Client: The target is acetolactate synthase from a Planctomycetota bacterium, possibly just one domain: MTMMHTITVVLDAQAATIQRLLGVVRRRGFELMRLDVSRTCSDGLFQARLRVRGSRRAETLIRQIANIVEVQQVALIQAASIRAA

The starting nanobody is: QVQLVESVGGLVQPGDSLRLSCAASGPISSYSVMAWFRQVPGKEREFVSHIWGDVGTDYADSVEGRFTISRDSAKRTVYLQMNTLAPEDTAAYYCAAFRNAKPFYANPRYASSWGQGTLVTVSS

Backbone model:
């Protein structure tokens, strides 16, 4: 079943951190539908909100994102199943 | 175990604003993620918003842009500022605390503590 997932990631505002994040999404077989990134004002961090689509378990993706050294936190928001556009 | 007490809700008119608070007592150092959920009778609890520290926030699509979650500097009270309220926002609102974890899952089944809920009614 194809699901839409919303993921929020707080990560260091350094180098190619966003590209590394997106690489994990692609390697885990998820399609990126939306990406919003903002710099936080207090700690040199990015907050990235991702909307991704896929049929694989999002928990596996989340664990891989959590393993990125520059990632401070990752949250999975439970998404509704998608059967039609 | 942390204990959560929500503020009194209310009856408001469409377009009004309301601010809910959730005061935590007990061993709060183990609960860095706080969240708001809401429930309409006959439906499951649905995610509204969560906050991790001072900077990690997210919102359900239905409330983004209208609701704001925040936390006081002592991290004992979490607020939900609800602007531009509409009748579909009528629900029992629940504060929830989640144990420190990486990653975090915003699912009711993983909450460690719940407030007793507070009713917000937006008249039509």
């Amino acid at each position: 079943m194809t699901m839409m997932h919303t993921i929020t990631v707080v990560l260091d505002a350094q180098a190619a951190t966003i590209q590394r994040l997106l690489g994990v999404v692609r390697r885990r077989g998820f399609e990126l539908m939306r990406l919003d990134v903002s710099r936080t004002c207090s700690d040199g961090l990015f907050q990235a909100r991702l909307r991704v689509r896929g049929s694989r378990r999002a928990e596996t993706l989340i664990r891989q994102i959590a393993n990125i050294v520059e990632v401070q936190q990752v949250a999975l928001i439970q998404a509704a199943s998608i059967r039609a556009a | 175990q942390v204990q959560l007490v929500e503020s009194v809700g209310g009856l408001v008119q469409p377009g009004d604003s309301l601010r809910l608070s959730c005061a935590a007592s007990g061993p709060i150092s183990s609960y860095s993620v706080m969240a708001w959920f809401r429930q309409v009778p006959g439906k499951e609890r649905e995610f509204v918003s969560h906050i991790w520290g001072d900077v990690g926030t997210d919102y359900a699509d239905s409330v983004e842009g209208r609701f704001t979650i925040s936390r006081d500097s002592a991290k004992r009270t979490v607020y939900l500022q609800m602007n531009t309220l509409a009748p579909e926002d009528t629900a029992a609102y629940y504060c929830a605390a989640f144990r420190n974890a990486k990653p975090f899952y915003a699912n009711p089944r993983y909450a460690s503590s719940w407030g007793q809920g507070t009713l917000v009614t937006v008249s039509s």

How does it sit?

Consultant: Structures and outcomes here are all computed, with nothing measured in a lab. Numbering runs sequentially along each chain. In CDR3, Phe104 and Ala106 pair backbones with the target strand at Val74 and Leu76, while Lys102, Pro103 and Tyr105 reach the neighbouring helix. CDR2's Trp52 rests on target Val10 and Gln73, and the binder's Asp58, Asp61 and Glu64 form salt bridges with target Arg49.

Client: Substitutions are all in the binder, each time on the best design so far, the parent. Is tyrosine 59 to arginine with alanine 106 to valine a predicted gain?

Consultant: Yes, a large predicted gain, making this the parent. Arg59 keeps the backbone hydrogen bond to target Arg49, despite their like charges. Val106 still touches target Ile77 and extends the backbone pairing to Gln78. Valine's preference for strands may help, though neither substitution is isolated.

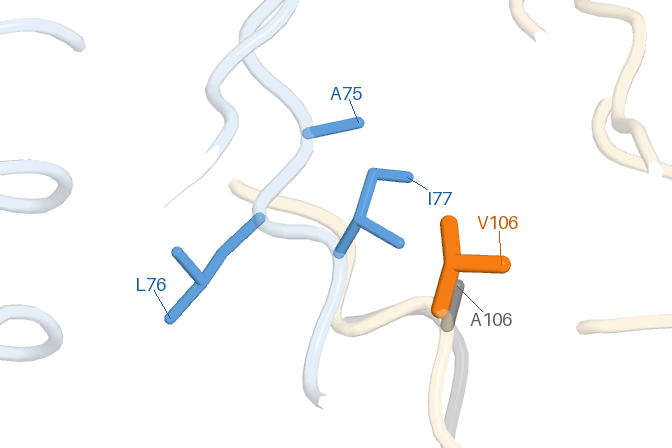
Alanine 106 to valine beside target Ala75, Leu76 and Ile77, with the old side chain gray, the new orange and the target blue. Here and below, any dashes link polar atoms that lie close in one sampled model; the text follows the consensus of the predictions, so the two can differ.

Client: Characterise the outcome of valine 33 to threonine with proline 103 to glycine.

Consultant: Predicted binding is impaired. Thr33 gains a hydrogen bond to target Gln73, but Gly103 only grazes the Ile62, Ala66 and Val74 patch that proline covered. Val106 also loses its bond to target Gln78. In this parent, the losses apparently outweigh the gains.

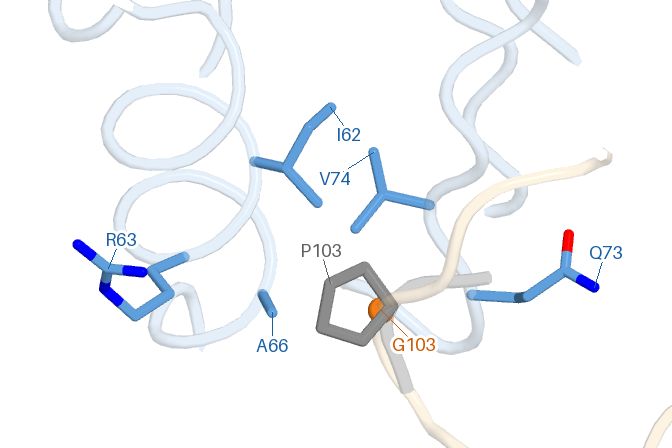
Proline 103 to glycine near target Ile62, Ala66 and Val74.

Client: With glycine 56 to asparagine and lysine 102 to valine, do we lose predicted affinity?

Consultant: Yes, it is predicted to fall sharply. Asn56 gains contact with target Val10, but Val102 touches only Gln73. Lysine lay along target Ala66, Val71 and Gln72 and hydrogen-bonded to Val71's backbone, which a short, nonpolar side chain cannot do.

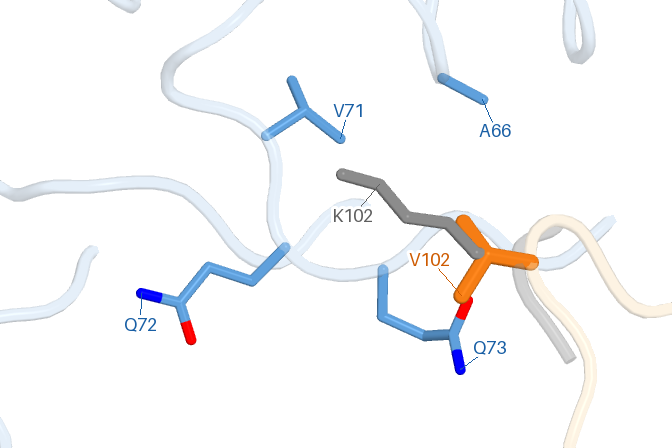
Lysine 102 to valine near target Ala66, Val71 and Gln73.

Client: What would you expect from tyrosine 105 to arginine with tyrosine 110 to phenylalanine?

Consultant: Probably much weaker binding, with no reliable pose predicted. Tyr110 only brushed target Gln78, whereas Tyr105 lay against Glu59, Ile62 and Leu76, so losing that ring is the likelier cause.

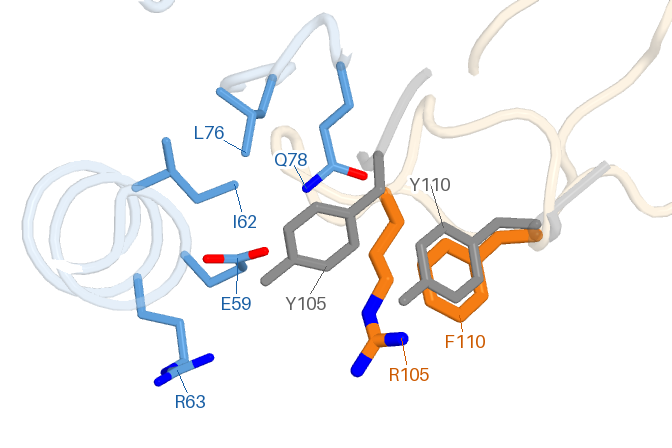
Tyrosine 105 to arginine and tyrosine 110 to phenylalanine, overlaid on the parent's pose near target Ile62, Leu76 and Gln78.

Client: Does glycine 56 to alanine with lysine 102 to arginine count as a gain?

Consultant: No, it is predicted to lose binding. Ala56, like glycine, hardly reaches the target. Arg102 bonds to the target backbone at Ala66, Val71 and Gln72, but packs less against the last two, and the binder's Arg59 loses its backbone bond. Keeping the charge seems insufficient here.

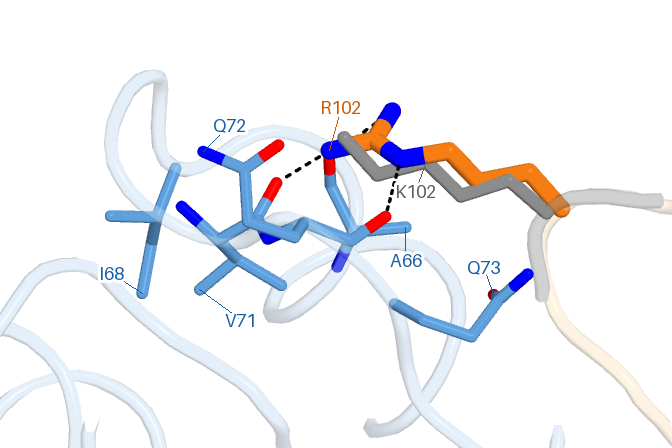
Lysine 102 to arginine near target Ala66, Val71 and Gln72.

Client: How would you characterise histidine 50 to methionine with tryptophan 52 to asparagine?

Consultant: Impaired binding, by prediction. Met50 trades target Thr8 for Ile77. Asn52 leaves target Val10 and scarcely meets Gln73, suggesting that this surface prefers a broad ring.

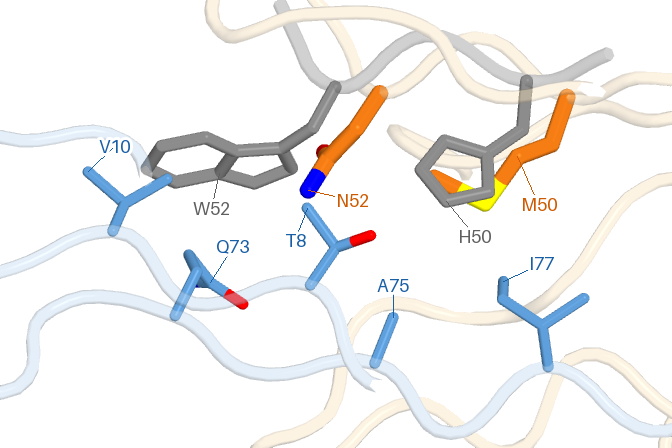
Histidine 50 to methionine and tryptophan 52 to asparagine near target Thr8, Val10 and Ile77.

Client: Would valine 55 to asparagine with lysine 102 to serine cost affinity?

Consultant: Yes, a steep fall is predicted, and the placement becomes uncertain. Val55 rested on target Thr40, and serine is probably too short to replace lysine's bond to target Val71. Either could matter.

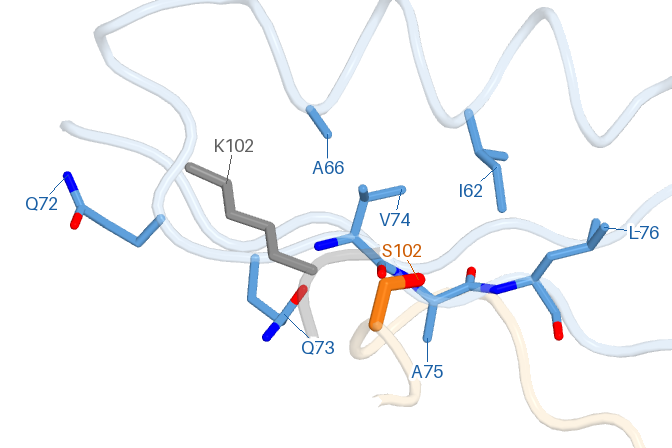
Lysine 102 to serine, overlaid on the parent's pose near target Ala66, Gln72 and Gln73.

Client: What should tryptophan 52 to tyrosine with glycine 56 to alanine do?

Consultant: Probably weaken binding greatly, and the model offers no dependable pose. Tyrosine keeps a ring for target Val10 and Gln73, and Gly56 made little contact, so the old contacts don't explain this. Perhaps the loop needs glycine's flexibility at 56.

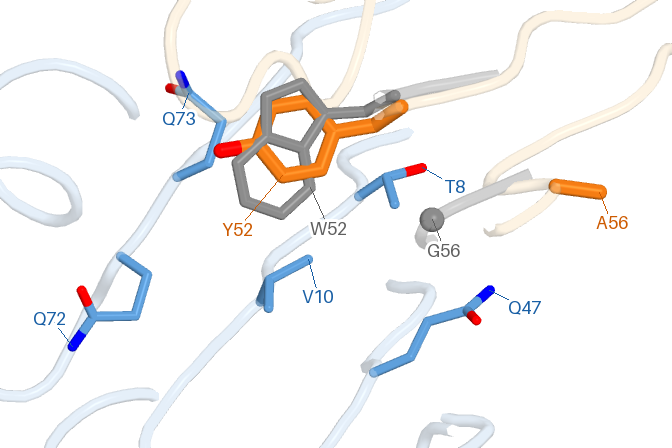
Tryptophan 52 to tyrosine and glycine 56 to alanine, overlaid on the parent's pose near target Val10, Gln47 and Gln73.

Client: Is tyrosine 105 to serine with valine 106 to tyrosine a gain-of-binding design?

Consultant: No, a heavy loss is predicted, without a trustworthy pose. Serine removes the ring from target Ile62 and Leu76, while Tyr106 may crowd the strand pairing beside Ile77.

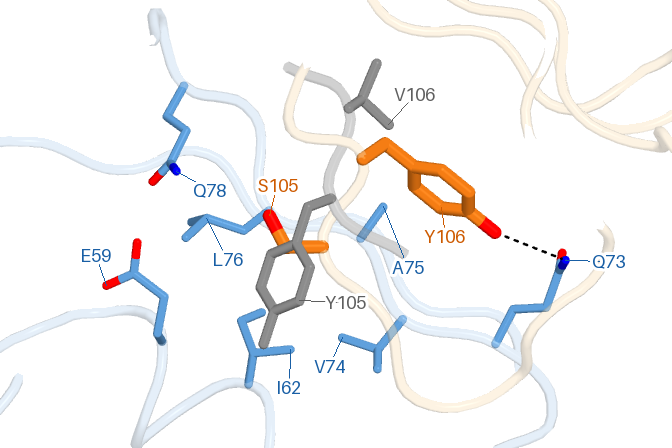
Tyrosine 105 to serine and valine 106 to tyrosine near target Ile62, Leu76 and Gln78.

Client: Characterise tryptophan 52 to phenylalanine with alanine 101 to asparagine.

Consultant: Modelled binding is impaired. Phe52 keeps tryptophan's contacts with target Val10 and Gln73. Asn101 loses alanine's backbone bond to Gln73, and neighbouring Lys102 slips off target Gln72. The loop may be disturbed, but the cause isn't isolated.

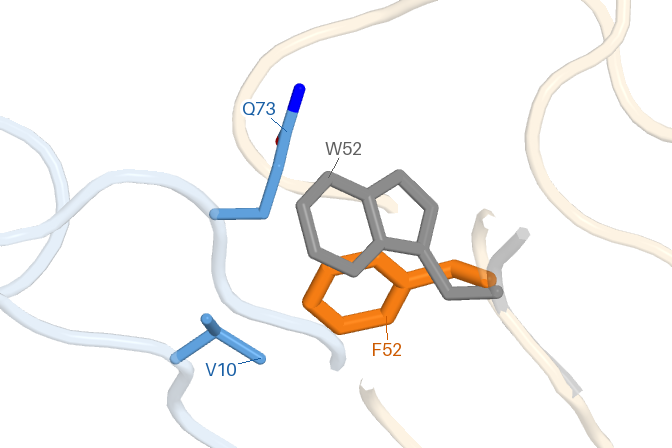
Tryptophan 52 to phenylalanine beside target Val10 and Gln73.

Client: If we change glycine 56 to alanine and proline 103 to glycine, do we lose affinity?

Consultant: Yes, predicted affinity drops greatly. Ala56 gains a backbone bond to target Gln47, but Gly103 gives up most of proline's packing on the target helix. Every design altering Gly56 has fared worse, though always with a second substitution.

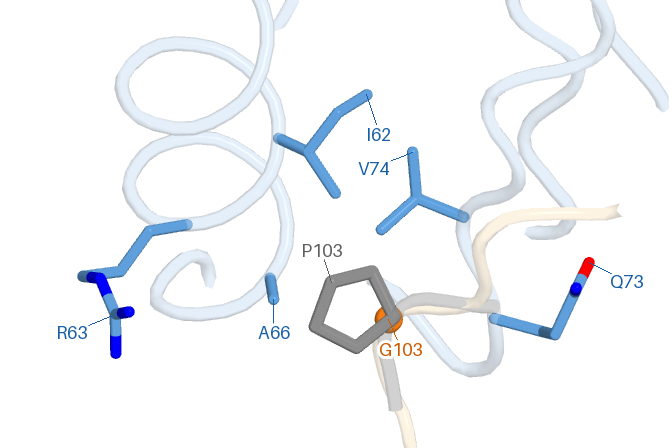
Proline 103 to glycine near target Ile62, Arg63 and Val74.

Client: What do you expect of alanine 101 to serine with tyrosine 105 to arginine?

Consultant: Probably far weaker binding. Ser101 preserves the backbone bond to target Gln73. Arg105 keeps target Leu76 and reaches Gln78, but leaves Glu59 and Ile62, forming no salt bridge. That again points to tyrosine's fit against the helix.

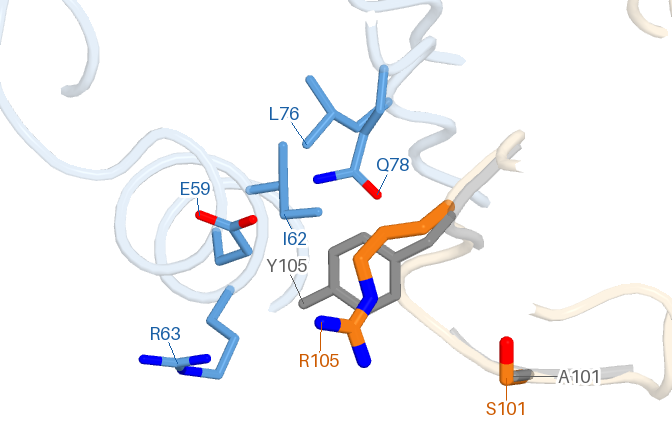
Alanine 101 to serine and tyrosine 105 to arginine, with target Glu59, Ile62 and Leu76.

Client: Should aspartate 58 to tyrosine with phenylalanine 104 to tryptophan be considered a gain?

Consultant: No, it is predicted to lose badly, with no settled pose. Tyr58 cannot keep aspartate's salt bridge to target Arg49, and tryptophan may be too bulky over target Gln73 and Ala75.

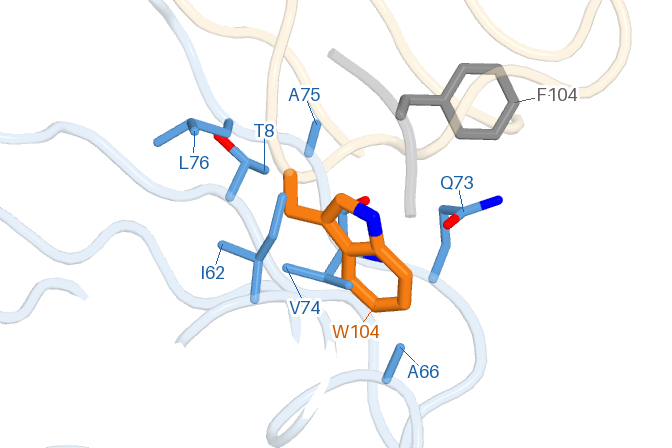
Phenylalanine 104 to tryptophan, overlaid on the parent's pose near target Gln73, Val74 and Ala75.

Client: And the outcome of valine 33 to threonine with phenylalanine 104 to isoleucine?

Consultant: Improved predicted binding, so this becomes the parent. Thr33, like valine, makes no steady contact. Ile104 loses the ring's packing on target Gln73 and Ala75 but keeps the backbone bonds to Val74 and Leu76. The contacts don't explain the gain, though isoleucine may favor the strand shape.

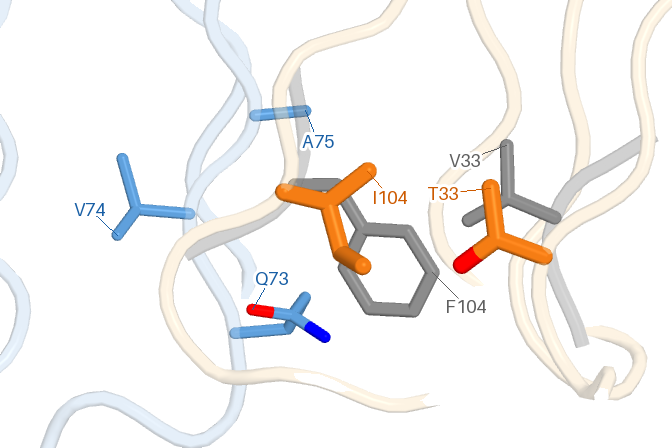
Valine 33 to threonine and phenylalanine 104 to isoleucine near target Gln73, Val74 and Ala75.

Client: Do we lose affinity with aspartate 58 to glutamine and lysine 102 to leucine?

Consultant: Yes, predicted affinity falls a long way, and the pose is unresolved. Both charges disappear, which presumably costs the salt bridge to target Arg49 and the hydrogen bond to Val71.

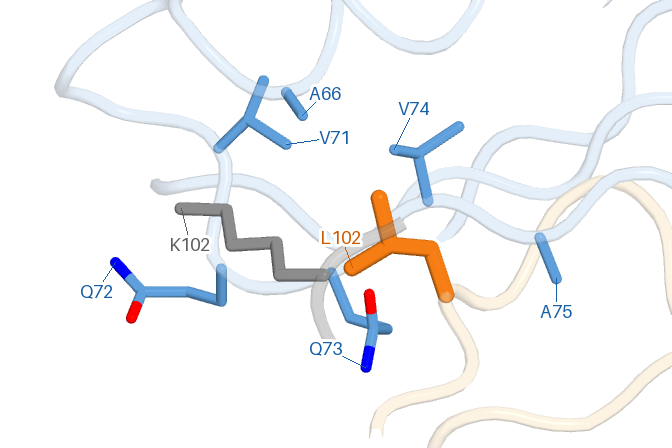
Lysine 102 to leucine, overlaid on the parent's pose near target Ala66, Val71 and Gln72.

Client: What would tryptophan 52 to tyrosine with proline 103 to glycine do?

Consultant: Probably strengthen binding, and this becomes the parent. Tyr52 keeps tryptophan's contacts with target Val10, Gln72 and Gln73. Gly103 sheds packing, but Thr33 now bonds to target Gln73, and the framework backbone at Arg45 and Phe47 to Gln78. Both substitutions appeared in losing designs, so their value seems to depend on context.

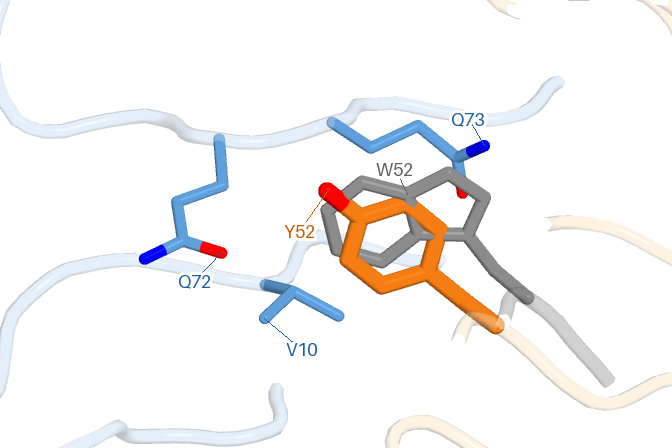
Tryptophan 52 to tyrosine beside target Val10, Gln72 and Gln73.

Client: Is arginine 59 to glutamate with lysine 102 to tryptophan a gain?

Consultant: No, a large loss is predicted, with no credible pose. Glutamate might seem to suit target Arg49, but Arg59 bonds to it through the backbone. Tryptophan probably cannot reproduce lysine's bonds to the target backbone at Ala66, Ile68 and Val71.

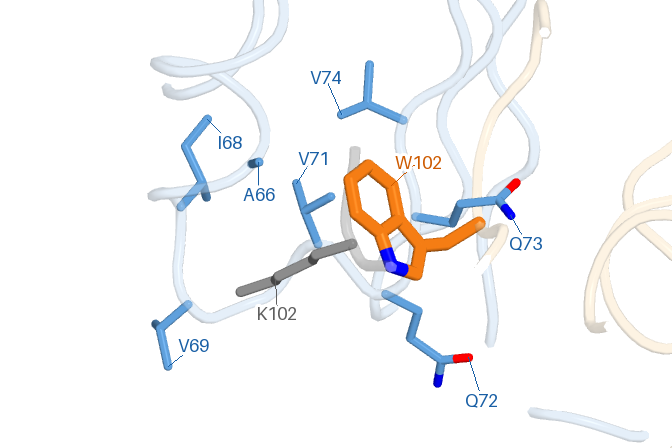
Lysine 102 to tryptophan, overlaid on the parent's pose near target Ala66, Ile68 and Val71.

Client: Characterise tyrosine 105 to tryptophan with asparagine 107 to arginine.

Consultant: Predicted binding is severely impaired. Arg107 touches target Gln78 as asparagine did. Trp105 keeps target Glu59 and Leu76 but loses Ile62, so a larger ring may fit less well.

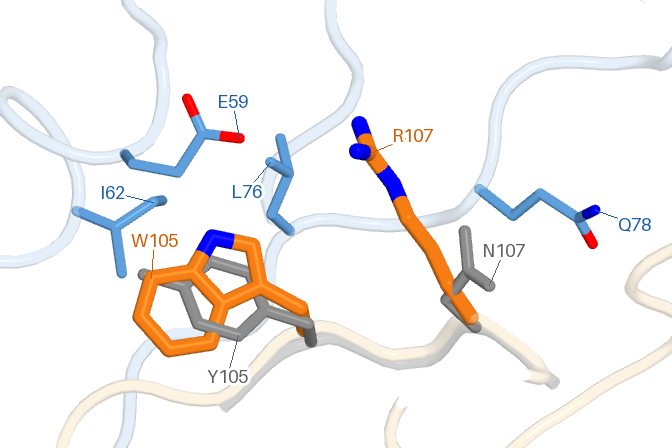
Tyrosine 105 to tryptophan and asparagine 107 to arginine near target Ile62, Leu76 and Gln78.

Client: Which design is best overall?

Consultant: The one carrying Thr33, Tyr52, Arg59, Gly103, Ile104 and Val106, with a confidently modelled interface and far better predicted binding than the start: QVQLVESVGGLVQPGDSLRLSCAASGPISSYSTMAWFRQVPGKEREFVSHIYGDVGTDRADSVEGRFTISRDSAKRTVYLQMNTLAPEDTAAYYCAAFRNAKGIYVNPRYASSWGQGTLVTVSS

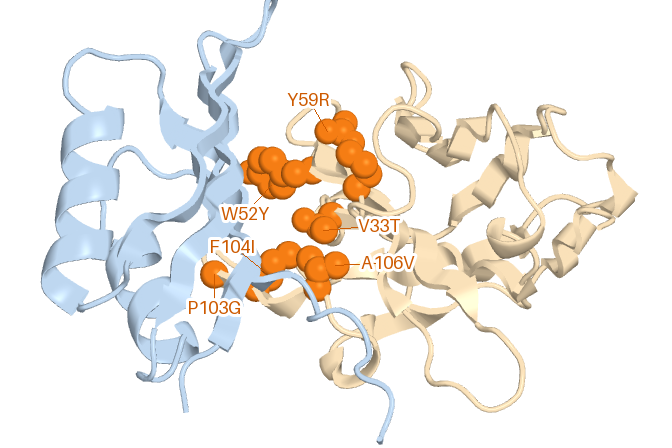
The final complex, with the target pale blue, the binder pale orange and the substituted side chains as orange spheres.

Client: What does this target want from a binder?

Consultant: The predictions favor backbone pairing with the target strand from Val74 to Gln78, using branched, strand-forming residues at binder positions 104 and 106. They favor Lys102 for the target backbone around Ala66 to Val71, Tyr105 against Ile62 and Leu76, and an aromatic at 52 over Val10 and Gln73. Target Arg49 is best met by the binder's acidic Asp58, Asp61 and Glu64.

They argue against replacing Lys102, Tyr105 or Gly56, neutralising Asp58, or adding bulk at 104 or 106, while Gly103 succeeds only alongside Tyr52 and Ile104. Because substitutions come in pairs, each of these preferences is an inference.